Side chains at a nanobody interface with a bacterial monooxygenase

The target is a bacterial monooxygenase, or possibly one domain of it. The site combines a helical surface, bearing both charged and hydrophobic side chains, with neighbouring strands and loops. The binder is a nanobody (VHH) of 121 residues. All structures and binding effects here come from a computer model's assessment of the interface, not from measurement.

Target sequence: MNNHLFIIARIFPKTEFFAQAKQAILSIVPNTLEEEGCLQFAVHEDGKCLFLYEEWRSQEDLEKHYTMPYIAPIFEAYKEWLKEPVEINKLERLV

Starting nanobody: QWQLVESGGGLVQAGGSLRLSCTASGFILSRFTAGWYRQTAGNEREWVALIGTSGRTLYADSVKGRFTISRDNAKNTVYLQMNSLKPEDTAVYYCTAVLIDPELKELYLYWGQGTPVTVSS

Predicted complex (target, then binder):
Amino acid sequence: MNNHLFIIARIFPKTEFFAQAKQAILSIVPNTLEEEGCLQFAVHEDGKCLFLYEEWRSQEDLEKHYTMPYIAPIFEAYKEWLKEPVEINKLERLV
Amino acid sequence: QWQLVESGGGLVQAGGSLRLSCTASGFILSRFTAGWYRQTAGNEREWVALIGTSGRTLYADSVKGRFTISRDNAKNTVYLQMNSLKPEDTAVYYCTAVLIDPELKELYLYWGQGTPVTVSS
Repeated sequence: MNNHLFIIARIFPKTEFFAQAKQAILSIVPNTLEEEGCLQFAVHEDGKCLFLYEEWRSQEDLEKHYTMPYIAPIFEAYKEWLKEPVEINKLERLV
Repeated sequence: QWQLVESGGGLVQAGGSLRLSCTASGFILSRFTAGWYRQTAGNEREWVALIGTSGRTLYADSVKGRFTISRDNAKNTVYLQMNSLKPEDTAVYYCTAVLIDPELKELYLYWGQGTPVTVSS
């Protein structure tokens, strides 16, 4: 069994803030990929939502990510920008 | 009303030791991953260490082997034992607690007010 943490996060911005929400996530990708515990961080969109497929070495590594100073402005902005709270789903890898 | 309160900072000579404490009130710290950051003037906060609810620990490379994070859930407290201190460890040290609540799908993130540490050469 793989001890890695797999998640998909869905970010659902208000229509008028979609571009800003997308740019904010894209801006943190380089820093996120440099974190030792980040194994995958892939950003997709369908024009309405952003979908982040993530693989982390452990739950604690993901929690560390959320405490990083480059993340804090995003959480503050999301209070205004999002139509719904970020949805996080824990996944089990099948293949 | 929730709080994280740090203590144990102060002035110490290079090579010395300090033990920082962070006590939570208003919430149960054992449900949270707890940790320490530090900040020098004019710079962003730098991650130092984290300890998970299972007791798993993570350390920044700059402190591995010198600093030890631990927790005492009965006292609602997390500790940072800092040994072999160097002048570059001089900073304000901040306690943090983080929980991703799967039932509410929310992130809880709390910070303390900081405790200053000065390491003299």

Residues are numbered sequentially along each chain, not by an antibody scheme. In the starting design, T33 of CDR1 hydrogen bonds to target E63. In CDR2, R56 forms a salt bridge with target E60 and L50 rests on target K64, while framework Y37 hydrogen bonds to target T67 and M68. CDR3 lays V98, I100 and L107 against the helical surface, and its K105 pairs with target E87. This design is the first lead, and each variant is built on and compared with the current lead.

1. T33F, in CDR1, is expected to hurt binding severely. The threonine sits against target E63 and hydrogen bonds to it. With phenylalanine the model cannot place the nanobody reliably, so there are no new contacts to interpret. A reasonable inference is that the ring is too bulky for this spot, and it also has no hydroxyl to offer the glutamate. The starting design remains the lead.

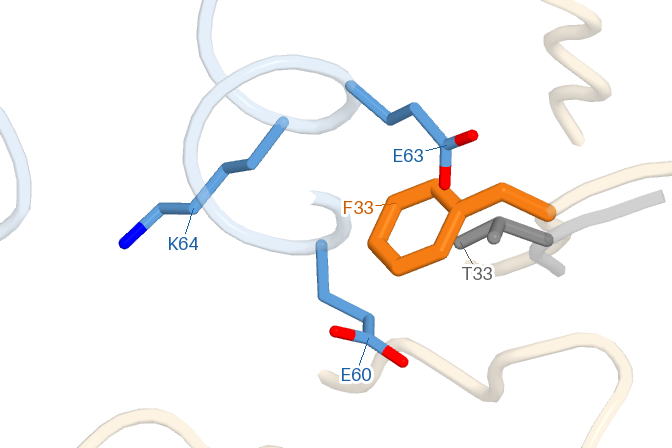
T33F beside target E60, E63 and K64, with the old side chain in gray, the new one in orange and the target's residues in blue. Dashes in these pictures mark polar contacts in a single prediction; the discussion ignores those that don't recur across predictions.

2. With P102W, in CDR3, the modelled interface improves. Proline makes no lasting contact, whereas tryptophan reaches target L5, I7, I88, N89 and K90 on the strands, and both touches and hydrogen bonds to target Q59. Binder K105 also gains contact with target N89. The indole offers a broad nonpolar face and a hydrogen bond donor, which plausibly suits this mixed patch, although removing proline may also free the loop. P102W is carried forward.

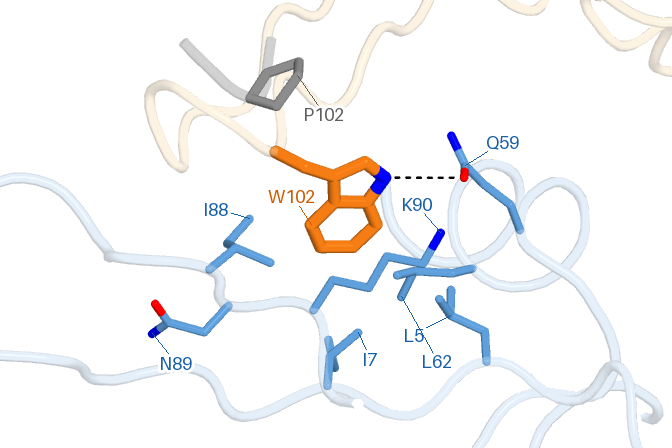
P102W among target L5, I7, Q59, L62, I88, N89 and K90.

3. E106R/L107I changes adjacent CDR3 residues, and the modelled interface improves greatly. The glutamate has no stable partner, while the arginine lies against target P85. At binder position 107, leucine touches target Y66 and F75, and isoleucine here touches Y66 and I88. Binder V98 also gains target Y66, and binder I100 gains target I88. The loop may fit more closely between helix and strand, and losing a negative charge near target E87 may contribute, but this variant cannot divide the credit. Both mutations join the lead.

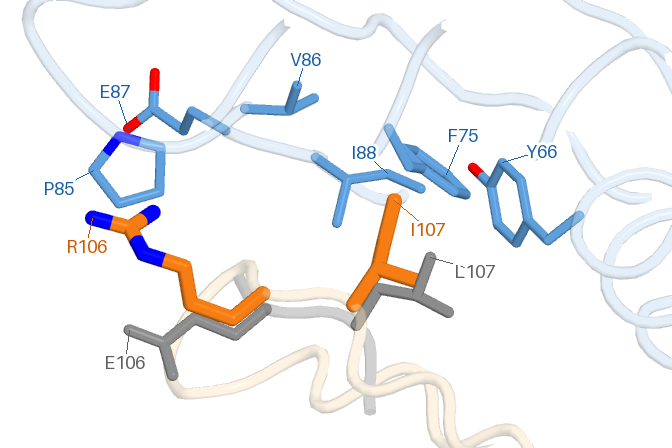
E106R/L107I with target Y66, F75 and P85 through I88.

4. G52Y, in CDR2, is expected to help a great deal. Glycine only grazes target E60, and tyrosine supplies a ring that lies against it. Binder S54 gains a hydrogen bond to the same glutamate. Farther away, framework Y37 and R45 meet target P69 as framework E44 leaves it. The ring probably fills a gap beside the helix and may adjust how the whole nanobody sits. The current lead now carries G52Y/P102W/E106R/L107I.

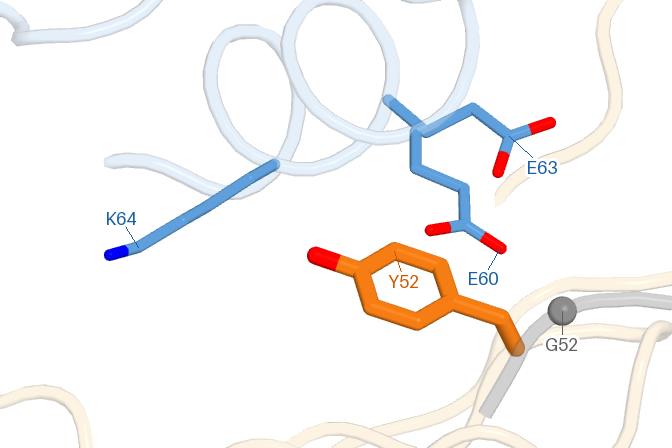
G52Y next to target E60, E63 and K64.

5. Y52F/R56Y, both in CDR2, leaves the modelled interface about as good as before. Phenylalanine still covers target E60, but that glutamate loses its salt bridge with binder R56 and its hydrogen bond with binder S54, and the new Y56 finds no regular partner. Binder T33 loses its packing against target E63, while binder Y37 gains target M68. Unless the mutations offset each other, the ring at position 52 seems to matter more than these polar bonds. The lead is unchanged.

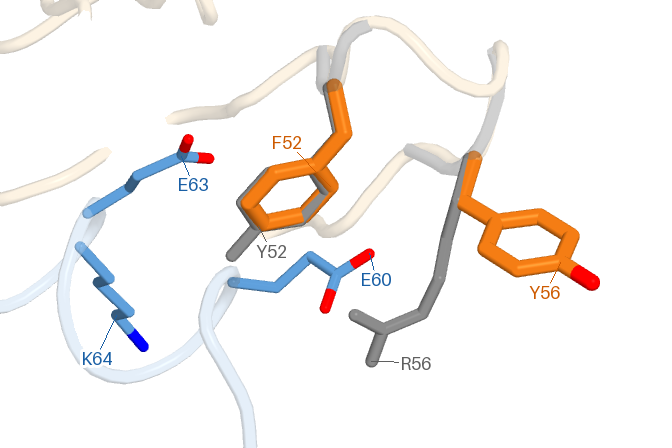
Y52F/R56Y near target E60, E63 and K64.

6. R106M, in CDR3, is expected to make little difference. Methionine rests on target P85 just as arginine does. Both have long, flexible chains that can lie against a proline ring, so the positive charge appears dispensable. This suggests that the gain in variant 3 does not rest on arginine's charged tip. The lead keeps R106.

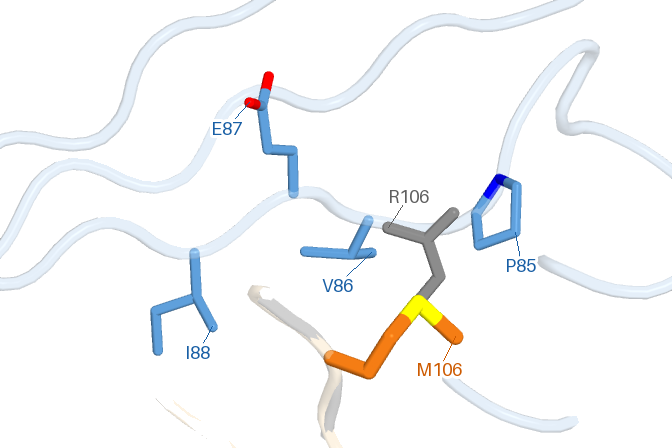
R106M alongside target P85, V86, E87 and I88.

7. After T96A, at the base of CDR3, the modelled interface holds about level. Threonine touches target T67, and the shorter alanine gives up that contact. The loss may be cheap because other binder residues, including Y37 and V98, also cover target T67. The mutation is not adopted.

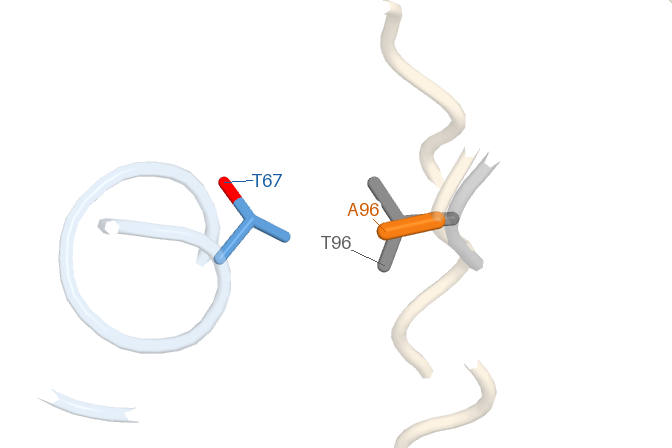
T96A and target T67.

8. L58E, in CDR2, is expected neither to help nor to hurt appreciably. In the current lead the leucine lies against target K64, and glutamate replaces this contact with a salt bridge to the same lysine. Charged groups must shed some water to pair, which may explain why the bridge offers no advantage over nonpolar contact. L58 stays.

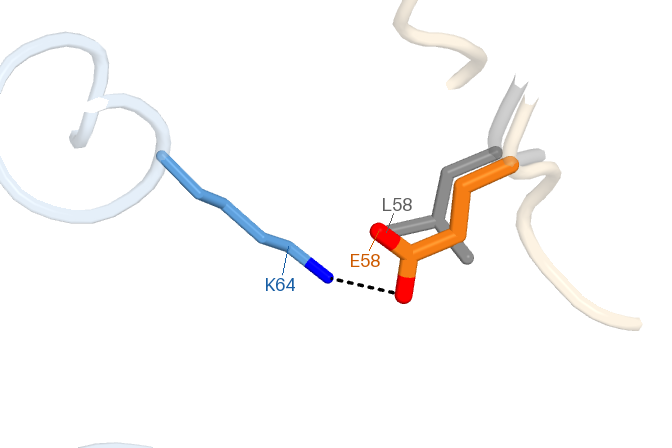
L58E beside target K64.

9. Y52V/K105W alters CDR2 and CDR3 together, and the modelled interface deteriorates sharply. Valine still touches target E60, but binder S54 loses its hydrogen bond there and binder Y37 leaves target P69. Tryptophan keeps the backbone hydrogen bond to target I88 and contact with target E87, yet lacks lysine's salt bridge to E87 and its packing and hydrogen bond with target N89. Losing either the ring at 52 or the charge at 105 could be costly, and their shares cannot be separated here. Neither mutation is kept.

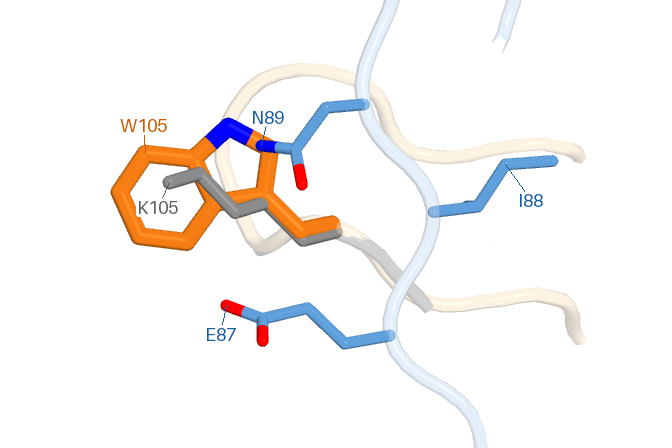
K105W with target E87, I88 and N89.

10. With I100L/K105R, both in CDR3, predicted binding is essentially unchanged. Leucine keeps isoleucine's contacts with target L62, E63, Y66 and I88 and adds Q59, while arginine reproduces the lysine's interactions. Elsewhere, binder Y37 loses its hold on target T67, binder W47 meets target M68, and binder R45 and Y52 hydrogen bond to the target backbone at P69 and E60, respectively. Both mutations conserve the local chemistry, and the surrounding gains and losses may cancel. The current lead stands.

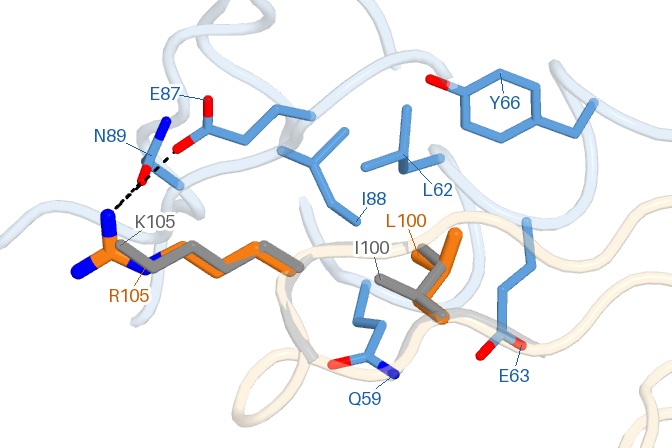
I100L/K105R among target Q59, L62, E63, Y66, E87, I88 and N89.

11. T33K, in CDR1, is expected to hurt. Although lysine might seem a natural partner for target E63, it forms no salt bridge. It lies along the glutamate and hydrogen bonds to its backbone and to target T67, in place of threonine's bond to the E63 side chain. Framework Y37 and R45 both lose target P69. As with phenylalanine, the side chain is probably too large for the space. The lead retains T33.

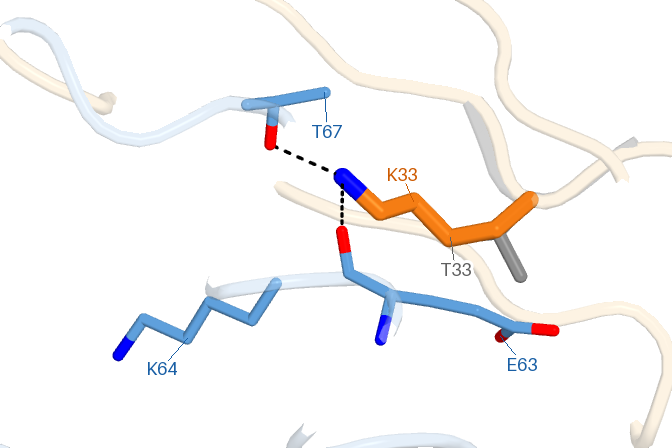
T33K near target E63, K64 and T67.

12. Y52H/W102L, spanning CDR2 and CDR3, has little net effect on the modelled interface. Histidine keeps a ring against target E60 and adds a hydrogen bond to target E63. Leucine retains only target I88 and K90 from tryptophan's broad patch. In the framework, W47 takes over from Y37 at target T67 and also reaches target M68. Either leucine supplies much of what position 102 needs, or the new contacts compensate for its smaller reach. The pair is not carried forward.

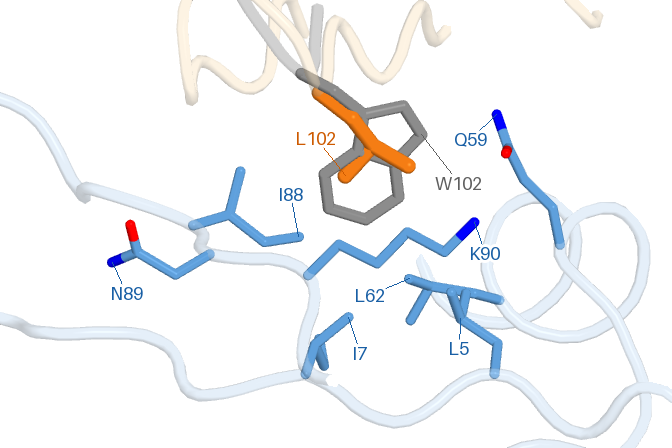
W102L among target L5, I7, Q59, L62, I88, N89 and K90.

13. The modelled interface deteriorates with Y52S, in CDR2. Serine still touches target E60, but binder S54 loses its bond to that residue, and framework Y37 and R45 come away from target P69. These are the contacts that arrive with G52Y. Since phenylalanine and histidine appear in tolerated variants, while glycine, serine and valine appear in poorer ones, a ring is the likely preference here. Y52 remains.

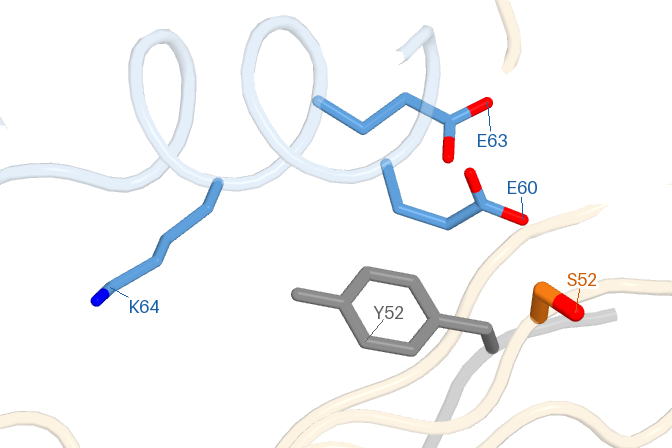
Y52S next to target E60, E63 and K64.

14. K105R alone, in CDR3, is expected to be roughly neutral. Like lysine, arginine lies against target E87 and N89, forms a salt bridge with the first and hydrogen bonds to the second. The backbone bond to target I88 also persists. Either long, positive side chain apparently suits this strand, in agreement with variant 10. The lead keeps K105.

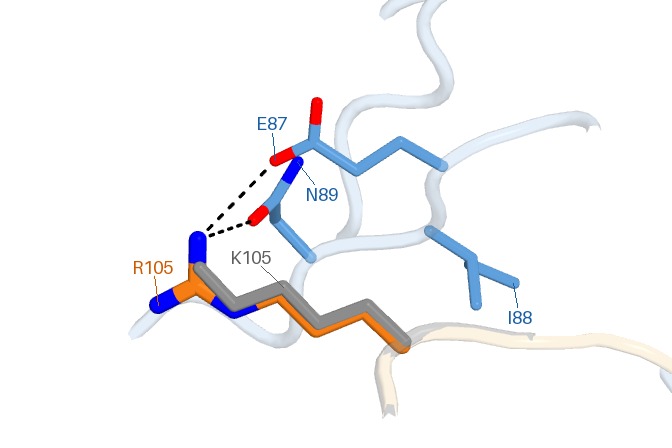
K105R alongside target E87, I88 and N89.

15. L50Y/I107W puts larger aromatics into CDR2 and CDR3, and it is expected to hurt. Tyrosine keeps leucine's contact with target K64 and adds packing and a hydrogen bond at target T67. Tryptophan adds target V86 to the Y66, F75 and I88 that isoleucine touches in the current lead. Binder I100 and W102 also gain target Q59 and L62, respectively. However, binder T33 no longer packs against target E63, and framework Y37 and R45 lose target P69. The extra bulk may gain local contacts at the expense of overall fit, with either mutation possibly responsible. Both are set aside.

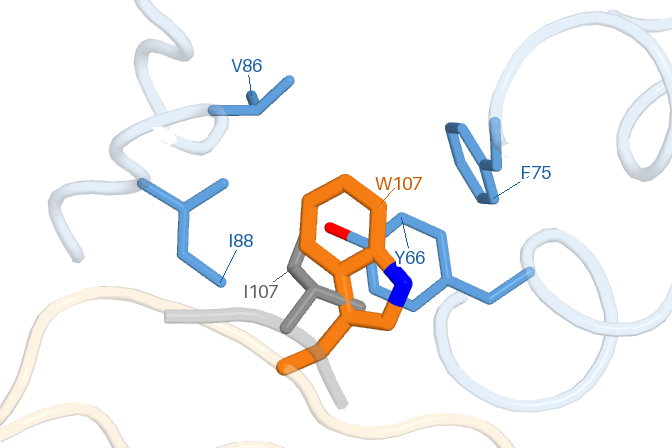
I107W with target Y66, F75, V86 and I88.

16. T33S, in CDR1, leaves predicted binding much the same. Serine preserves the hydrogen bond to target E63 without threonine's packing, and binder Y37 gains contact with target M68. Set beside phenylalanine and lysine, this suggests that a small side chain with a hydroxyl suits the position and that the methyl group is optional. The current lead is retained.

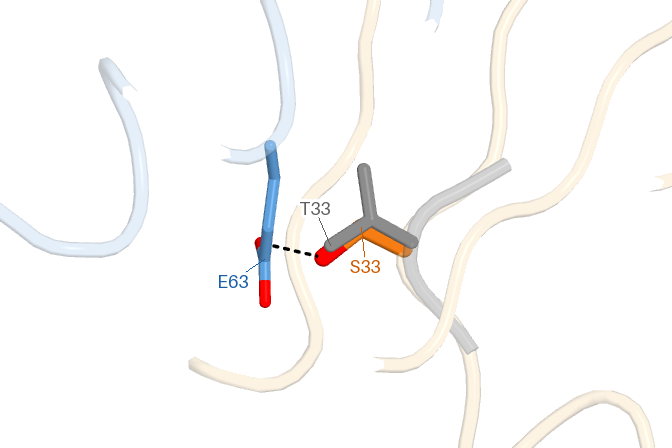
T33S beside target E63.

The best design overall is variant 4, which carries G52Y/P102W/E106R/L107I. Its interface is modelled with confidence, and it is predicted to bind far better than the starting nanobody.

Final nanobody: QWQLVESGGGLVQAGGSLRLSCTASGFILSRFTAGWYRQTAGNEREWVALIYTSGRTLYADSVKGRFTISRDNAKNTVYLQMNSLKPEDTAVYYCTAVLIDWELKRIYLYWGQGTPVTVSS

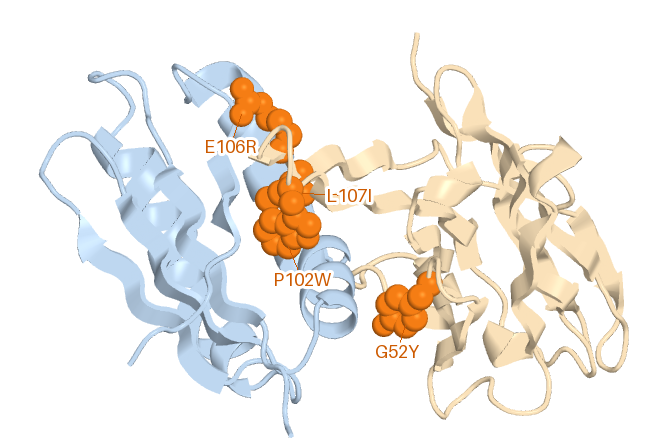
The whole final complex, with the target in pale blue, the binder in pale orange and the side chains of G52Y/P102W/E106R/L107I as orange spheres.

Against this target, the predictions favor a CDR3 that spans the helical surface and the strands. Aliphatic side chains at binder positions 98, 100 and 107 gather around target Y66, with the latter two reaching target I88. Tryptophan at 102 covers the neighbouring strand patch, although leucine is tolerated in company with H52. Lysine or arginine at 105 engages target E87 and N89. On the helix, the predictions favor an aromatic ring at binder position 52 against target E60, and threonine or serine at 33 facing target E63. Binder positions 56, 58, 96 and 106 appear more forgiving, at least for the replacements tried.

The predictions argue against large side chains at binder position 33 and small ones at 52, and against the pairs Y52V/K105W and L50Y/I107W. Several poorer variants lose framework contact with target P69, which may signal a disturbed fit, so added bulk is best avoided where it loosens the rest of the modelled interface.